# Minibinder mutations against a DUF6314 domain-containing protein

The target is a DUF6314 domain-containing protein from Rhodobacterales.

Target sequence: MTLQLADFTGLWTISRQIDDRRAASGQGAARLAGTCDFTLDSEGLMQEERGLLYMPGVDTPFEAARRYLWRAEGALITVFFDDGRYFHSFDPCQTHPEAYHDCTPDRYEVRYDFSKWPIWRARWRVIGPRKDYVSVTEYWRAPSGGAGLNGTAY

Starting binder sequence: SLVIYFGGAKIVVEYDPGDKTPVTPEDEPDQRLLARVVSFMGSFELRFAKRNMPLLDKLVDYMQ

Co-folded model of the target and the binder:
Amino acid sequence: MTLQLADFTGLWTISRQIDDRRAASGQGAARLAGTCDFTLDSEGLMQEERGLLYMPGVDTPFEAARRYLWRAEGALITVFFDDGRYFHSFDPCQTHPEAYHDCTPDRYEVRYDFSKWPIWRARWRVIGPRKDYVSVTEYWRAPSGGAGLNGTAY
Amino acid sequence: SLVIYFGGAKIVVEYDPGDKTPVTPEDEPDQRLLARVVSFMGSFELRFAKRNMPLLDKLVDYMQ
Repeated sequence: MTLQLADFTGLWTISRQIDDRRAASGQGAARLAGTCDFTLDSEGLMQEERGLLYMPGVDTPFEAARRYLWRAEGALITVFFDDGRYFHSFDPCQTHPEAYHDCTPDRYEVRYDFSKWPIWRARWRVIGPRKDYVSVTEYWRAPSGGAGLNGTAY
Repeated sequence: SLVIYFGGAKIVVEYDPGDKTPVTPEDEPDQRLLARVVSFMGSFELRFAKRNMPLLDKLVDYMQ
């Protein structure tokens, strides 16, 4: 199956685990559970993530929200921050595309996994003077929002 | 509101305007705060109980 931007449309359930490589061995991982909603805008999709972020040893979660913009640019999908600045690009036709973003002094590297679509993953490695963590997010269609949404968005 | 600069981010913290729960002195540590974060890695928002304010810097690192 060859993926394109429209295939991401709609509501996804997400689970994220953040493994901080600087933390002492045996520390619990931070994790986020929530949703990621890709809605149409004038030029592609707006990705809105909302979730509850659980820190190890903390009894109440942080409610988190973040947006990105996704655009088809030739054979690539380009992801922008919500202010329109470039973040990264990837080829959705590859099963495990890779990309990176340098935000000096930090480097953000991603590897996507589309091999089990419509379940997909994004693995980020973030390395810098004060950061060394791996963040893995798994996405699957939210209940009642399965493959039909990809063919009927609009 | 409170403005913090951390790790190249600007963080503006205020009481969450969407929190309609009546506030008494006994409830103050559970009052919801809203942090709006802007950095070179874009922007995001965190909502959390006031008692967890000391964890904010670590959370911002994980969200960038």

Every structure and effect described here comes from a prediction of the interface, not from a measurement.

## Arg51Ala + Leu59Ile + Asp61Gly

Arg51Ala + Leu59Ile + Asp61Gly comes out far behind the starting design in the prediction. In the binder's second helix, Leu59 originally rests against target Leu53, Met55 and Phe62, while Asp61 pairs with target Arg130. Binder Arg51 only grazes a target loop. The mutant cannot be placed reliably on the target. Glycine may loosen the helix, but no single mutation can be blamed.

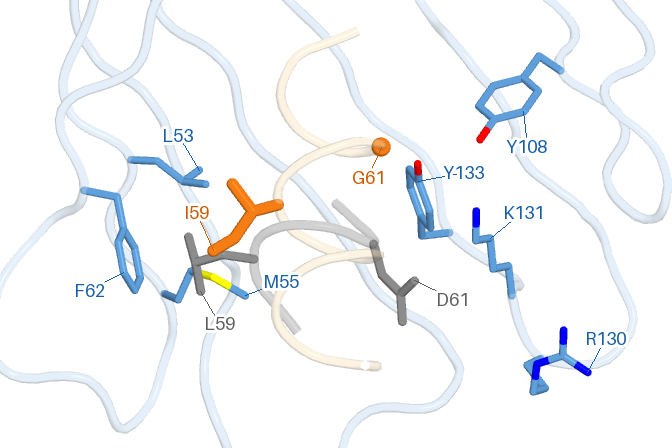
Leu59Ile + Asp61Gly near target Leu53, Met55, Phe62 and Arg130, with old side chains gray, new ones orange and target residues blue. Here and below, any dashes link polar atoms that lie close in one sampled model; the text goes by what most predictions agree on, which may be fewer bonds.

## Arg32Tyr + Phe40Tyr + Ser43Glu

With Arg32Tyr + Phe40Tyr + Ser43Glu, the binder falls far behind the start, and its modelled position is uncertain. Binder Arg32 gives up the charge that pairs with target Glu63, and binder Phe40 gains a hydroxyl. Binder Ser43 normally hydrogen-bonds to target Asp82, so glutamate there could bring two negative charges together.

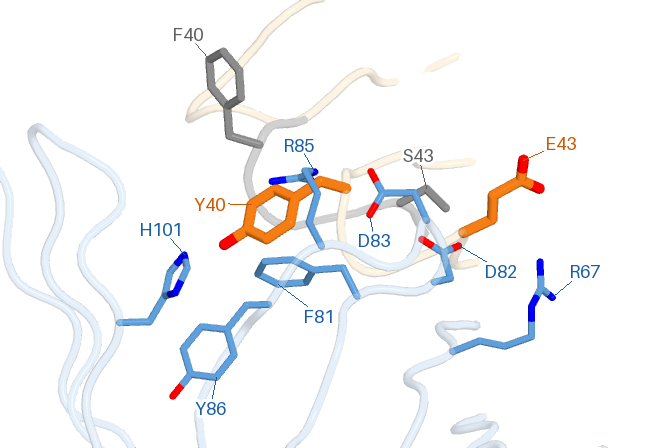
Phe40Tyr + Ser43Glu overlaid on the starting pose, near target Phe81, Asp82 and Arg85.

## Gly42Ser + Asp61Leu + Gln64Met

The prediction puts Gly42Ser + Asp61Leu + Gln64Met far behind the start. Binder Gly42 sits in a loop that skims target Phe81 and Asp82, while binder Asp61 and Gln64 both make backbone hydrogen bonds with target Tyr133. Serine might restrict the loop's shape, though without a dependable model of the mutant complex the cause stays open.

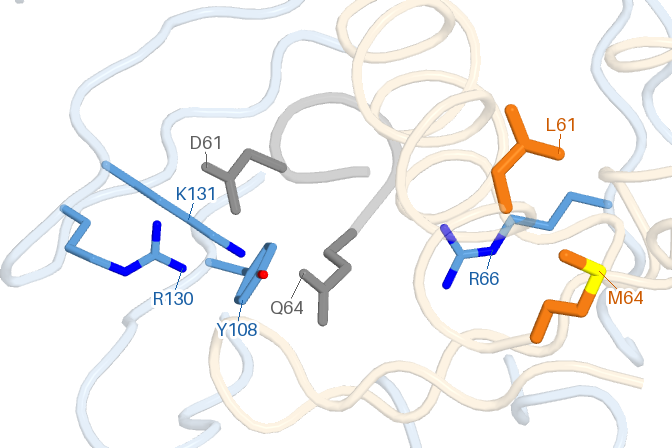
Asp61Leu + Gln64Met overlaid on the starting pose, near target Arg66, Tyr108, Arg130 and Lys131.

## Leu59Ala

Leu59Ala alone lands far behind the start, with no convincing bound arrangement. Alanine's methyl group cannot fill the space that leucine occupies against target Leu53, Met55 and Phe62. In this particular sequence, the binder may have too little support elsewhere to absorb that loss.

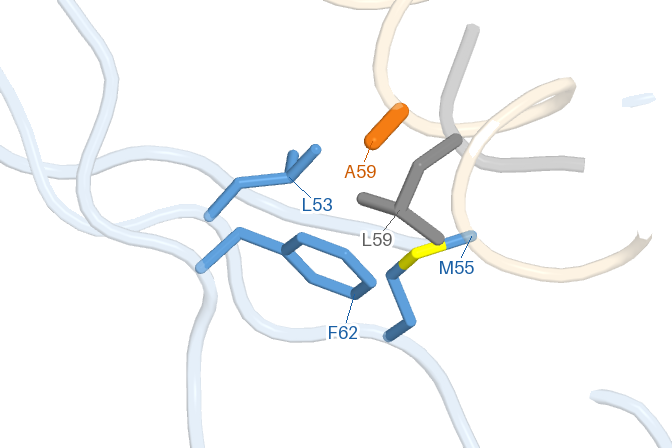
Leu59Ala beside target Leu53, Met55 and Phe62.

## Phe40Asp

Phe40Asp comes out ahead in the prediction and becomes the current lead. This binder loop residue keeps its backbone hydrogen bond to target Arg85 but loses the ring's contact with target Cys103. A negative side chain may suit the neighborhood of an arginine better than a large hydrophobic one, although no salt bridge appears in this model.

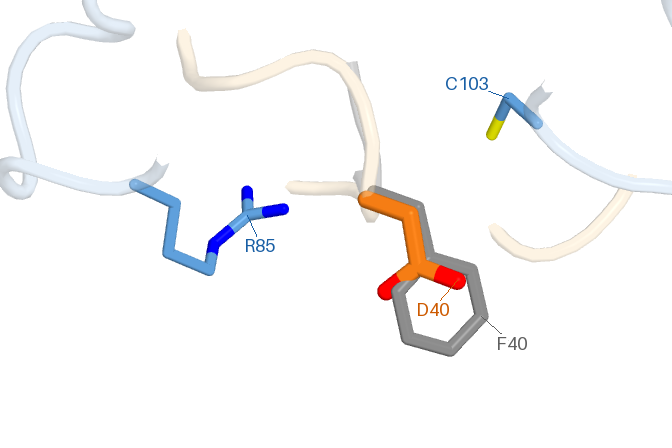
Phe40Asp with target Arg85 and Cys103.

## Glu45Leu

Adding Glu45Leu sends the binder far behind the current lead. Glu45 lies in the binder's fourth strand and bonds backbone to backbone with target Ala65. Leucine could in principle make the same bond, so that contact does not explain why the mutant has no reliable placement.

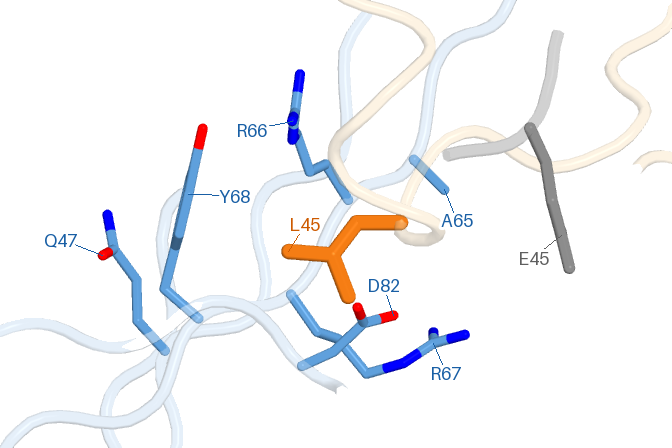
Glu45Leu overlaid on the lead's pose, near target Ala65, Arg66 and Arg67.

## Ser43Thr

Ser43Thr comes out level with the current lead and is not kept. Both side chains offer a hydroxyl from the binder's fourth strand, and both hydrogen-bond to target Asp82. Threonine trades a backbone hydrogen bond for some packing against that same residue, apparently an even exchange.

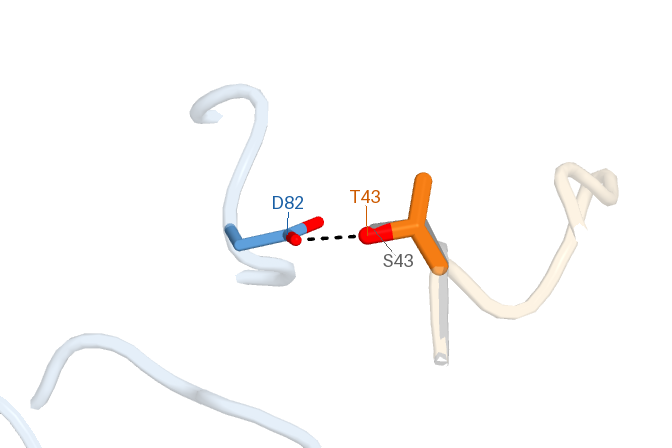
Ser43Thr next to target Asp82.

## Met41Lys + Leu55Phe + Leu59Ala

Met41Lys + Leu55Phe + Leu59Ala trails far behind the current lead, and the binder docks differently. Binder Met41 normally nestles among target Phe81, Phe87, His101, Cys103 and Tyr108, whereas lysine finds no lasting contact. In the binder's helix, Phe55 adds a contact with target Met55, and Ala59 retains only target Phe62. The cost of burying a charge in a largely aromatic pocket is a plausible cause, though it is not isolated here.

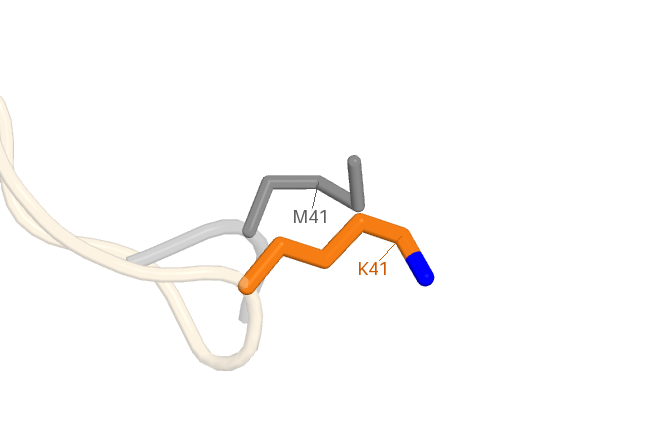
Met41Lys, with the old binder overlaid on the new pose and no target residue near enough to draw.

## Arg47Tyr + Lys58Val + Asp61Trp

Arg47Tyr + Lys58Val + Asp61Trp also finishes far behind in the prediction. In the lead, binder Arg47 pairs its backbone with target Glu63, Lys58 leans on target Met55, and Asp61 forms a salt bridge with target Arg130. Valine is a poor helix former and the aromatics add bulk, but the mutant complex is too uncertain to show which matters.

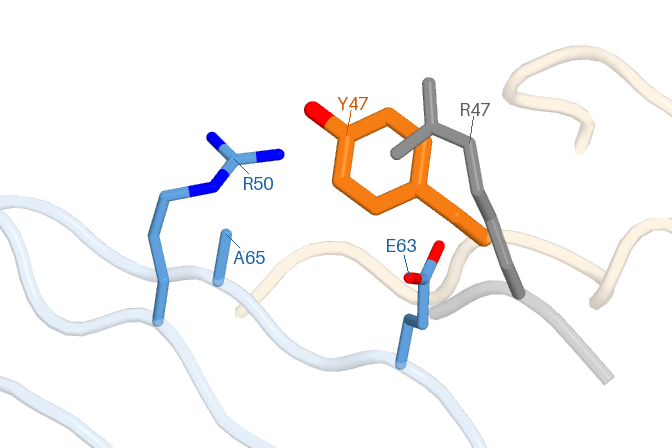
Arg47Tyr near target Arg50, Glu63 and Ala65.

## Phe6Trp + Met41Gln + Phe48Trp

The Phe6Trp + Met41Gln + Phe48Trp mutant drops far behind the current lead and lacks a trustworthy docking position. Binder Phe6 and Phe48 originally touch target Arg130 and Phe62, respectively, and tryptophan could crowd either site. Glutamine also offers a polar amide to the pocket that binder Met41 fills, which is probably a poor match.

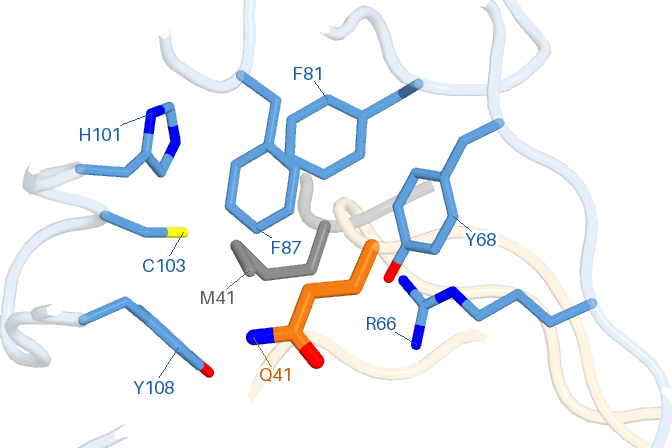
Met41Gln overlaid on the lead's pose, among target Phe81, Phe87, His101, Cys103 and Tyr108.

## Phe6Tyr + Asp40Glu + Met41Ile

Phe6Tyr + Asp40Glu + Met41Ile comes out behind the current lead. Binder Tyr6 adds a hydrogen bond to target Arg130, and Glu40 preserves the backbone bond to target Arg85. Binder Ile41 still meets target Phe81, Cys103 and Tyr108 but misses Phe87 and His101. This suggests that a shorter, branched side chain fills the pocket less well than flexible methionine, although the other mutations may contribute.

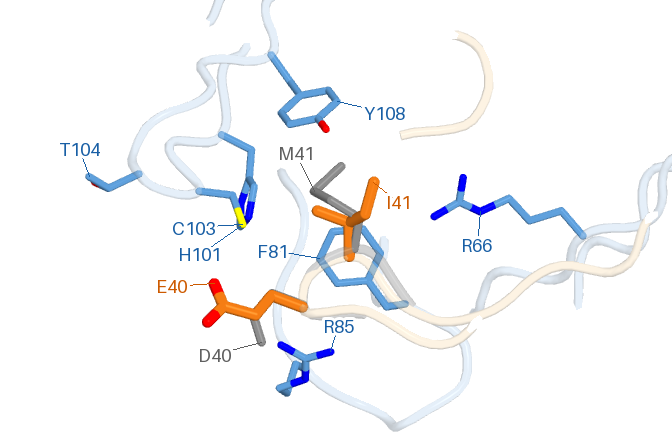
Asp40Glu + Met41Ile with target Phe81, Arg85, His101, Cys103 and Tyr108.

## Arg32Pro

Arg32Pro leaves the prediction essentially unchanged, so the lead keeps arginine. The binder's third strand loses its salt bridge to target Glu63. Elsewhere, binder Glu45 gains one with target Arg67, and binder Arg51 loses one with target Asp59. These charge pairs appear to be exchangeable at little cost.

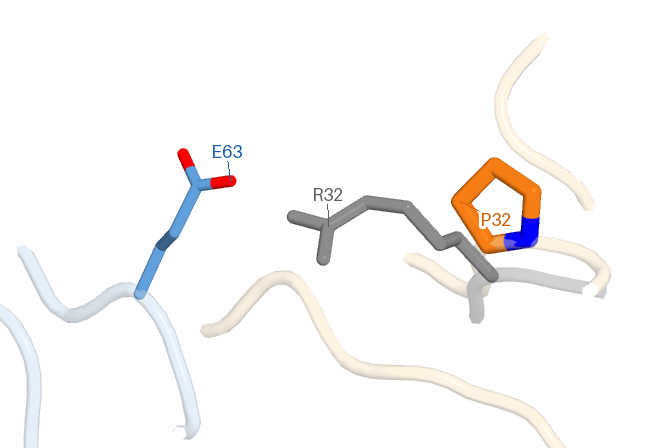
Arg32Pro beside target Glu63.

## Ser39Gln + Leu46His + Phe48Ser

Ser39Gln + Leu46His + Phe48Ser ends up far behind the current lead, with no clear place on the target. In the lead, binder Ser39 makes a backbone hydrogen bond to target Arg85, while Leu46 and Phe48 in the binder's fourth strand cover target Ala64 and Phe62. Polar replacements probably weaken that hydrophobic face, and serine has none of the ring's bulk, but the three effects cannot be separated.

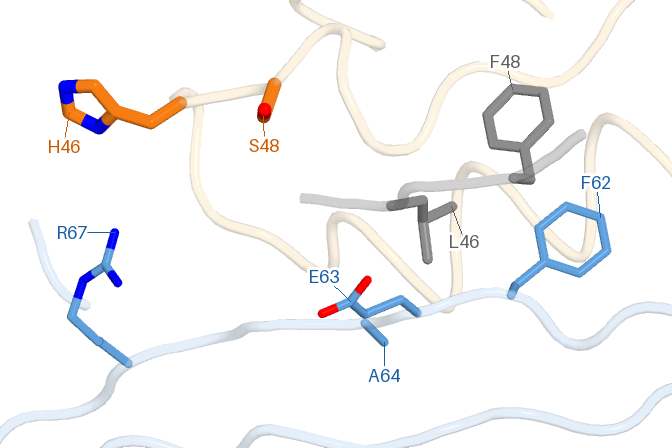
Leu46His + Phe48Ser overlaid on the lead's pose, near target Phe62, Glu63 and Ala64.

## Phe6Leu

Phe6Leu roughly ties with the current lead and is set aside. Leucine, in the binder's first strand, no longer holds a contact with target Arg130. Binder Asp61 also loses its salt bridge to that arginine, and binder Tyr62 its backbone bond to target Tyr133, so none of these contacts seems essential here.

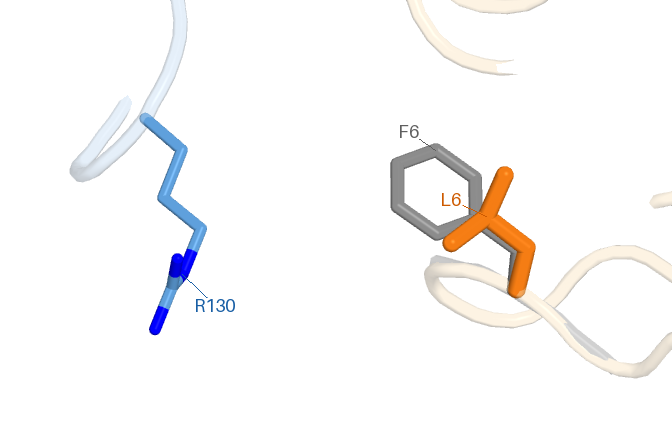
Phe6Leu beside target Arg130.

## Phe6Tyr + Gly18Arg + Leu59Ala

Phe6Tyr + Gly18Arg + Leu59Ala comes out ahead in the prediction, and all three mutations join the current lead. Binder Tyr6 keeps its ring against target Arg130 and adds a hydrogen bond, while Arg18, in a binder loop, has no stable partner on the target. Binder Ala59 touches only target Phe62, but its neighbors spread out: binder Leu46 now reaches target Phe62, and binder Leu55 reaches target Met55.

That repacking may help explain why alanine is tolerated here when it did so poorly in the starting sequence, which also lacked Asp40. Tyr6 and Ala59 have each appeared in mutants that fell behind, so the gain can be assigned only to the combination.

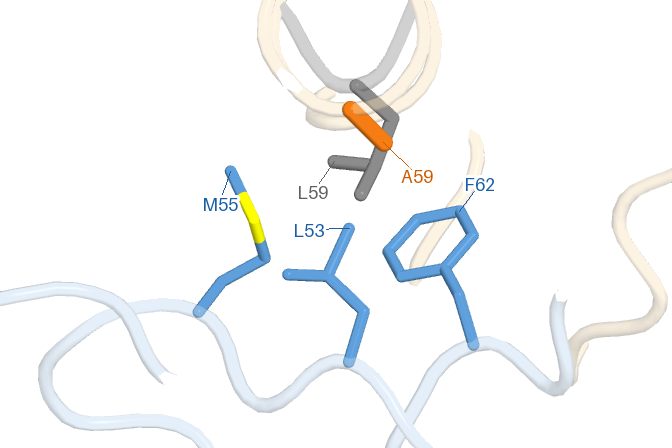
Leu59Ala with target Leu53, Met55 and Phe62.

## Tyr15Pro + Asp27Asn + Leu55Phe

With Tyr15Pro + Asp27Asn + Leu55Phe, the binder moves ahead again, and this mutant becomes the current lead. Binder positions 15 and 27, in the second strand and first helix, make no lasting target contact before or after. Binder Phe55 lies against target Val58 and Phe62, giving up leucine's contact with target Met55.

The adjacent binder loop also changes partners, as Arg51 and Asn52 each trade a hydrogen bond with target Thr60 for contact with target Asp59, and Asn52 picks up target Val58. A ring may suit this hydrophobic patch, though the other two mutations could act indirectly through the binder's fold.

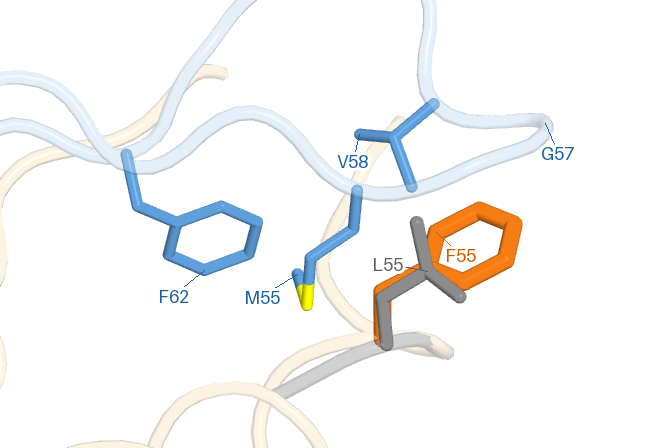
Leu55Phe near target Met55, Gly57, Val58 and Phe62.

## Gln64His

Gln64His comes out about even with the current lead and is not carried forward. Glutamine at the binder's C-terminus only brushes the target, whereas histidine settles against target Tyr108 and Trp124 and makes a backbone hydrogen bond with target Tyr68. Binder Asp40 also swaps its contact with target Cys103 for a salt bridge to target Arg85, and binder Met41 regains target His101. The added contacts bring no clear predicted benefit.

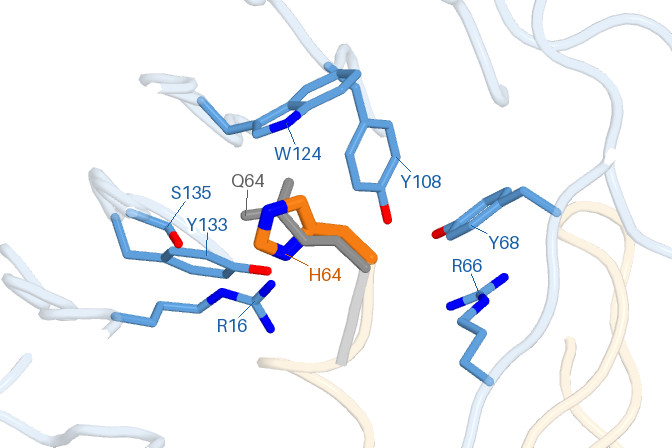
Gln64His among target Tyr68, Tyr108, Trp124 and Tyr133.

## Asp40Gly + Glu45Leu + Leu56Arg

The prediction places Asp40Gly + Glu45Leu + Leu56Arg far behind the current lead and yields no dependable complex. Glycine removes a binder side chain that touches target Cys103 and may loosen the loop beside target Arg85. Binder Leu56 only skims target Phe62, but arginine would put a charge near that hydrophobic patch. Glu45Leu already caused a large drop by itself in an earlier lead, so it may be enough to account for this one.

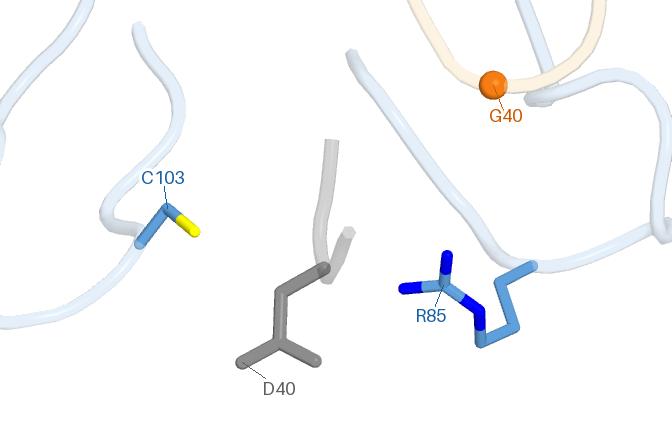
Asp40Gly overlaid on the lead's pose, near target Arg85 and Cys103.

## The final design

The best design overall carries Phe6Tyr + Tyr15Pro + Gly18Arg + Asp27Asn + Phe40Asp + Leu55Phe + Leu59Ala. It comes out far ahead of the start in the prediction, and its interface is modelled with confidence.

Final binder sequence: SLVIYYGGAKIVVEPDPRDKTPVTPENEPDQRLLARVVSDMGSFELRFAKRNMPFLDKAVDYMQ

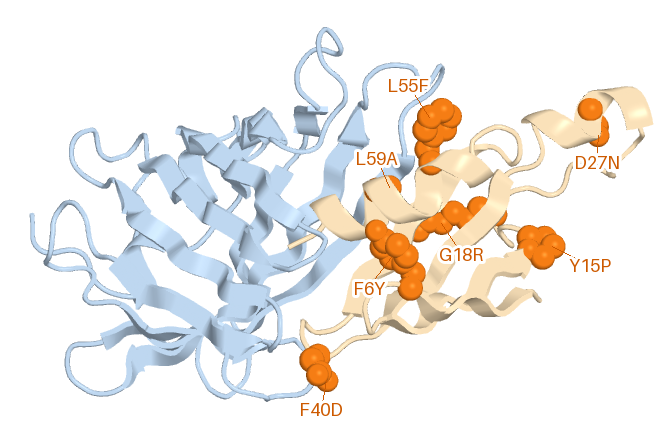
The whole final complex, with the target pale blue, the binder pale orange and side chains that differ from the start as orange spheres.

## What this target wants from a binder

The predictions favor a binder strand that pairs with the target's own, through backbone bonds from binder Glu45 and Arg47 to target Ala65 and Glu63. Beside it, binder position 41 appears to need a long, flexible, nonpolar side chain: methionine fills the pocket of target Phe81, Phe87, Cys103 and Tyr108. Aspartate is preferred over phenylalanine at binder position 40, near target Arg85, and either serine or threonine at 43 supplies a hydroxyl for target Asp82.

The favored designs also cover the target's Phe62 patch with hydrophobic side chains at binder positions 46, 48 and 55, while binder Tyr62 lies across target Ile18, Met55 and Tyr133 and hydrogen-bonds to target Asp20. Alanine at binder position 59 is tolerated only in some backgrounds. Binder positions 6, 32 and 64 each accept a replacement with little predicted effect.

The clearest change to avoid is leucine at binder position 45. Combined mutants also argue, less directly, against charged, polar or branched residues at 41, polar ones at 46 and 48, a negative charge at 43, and replacing Asp61.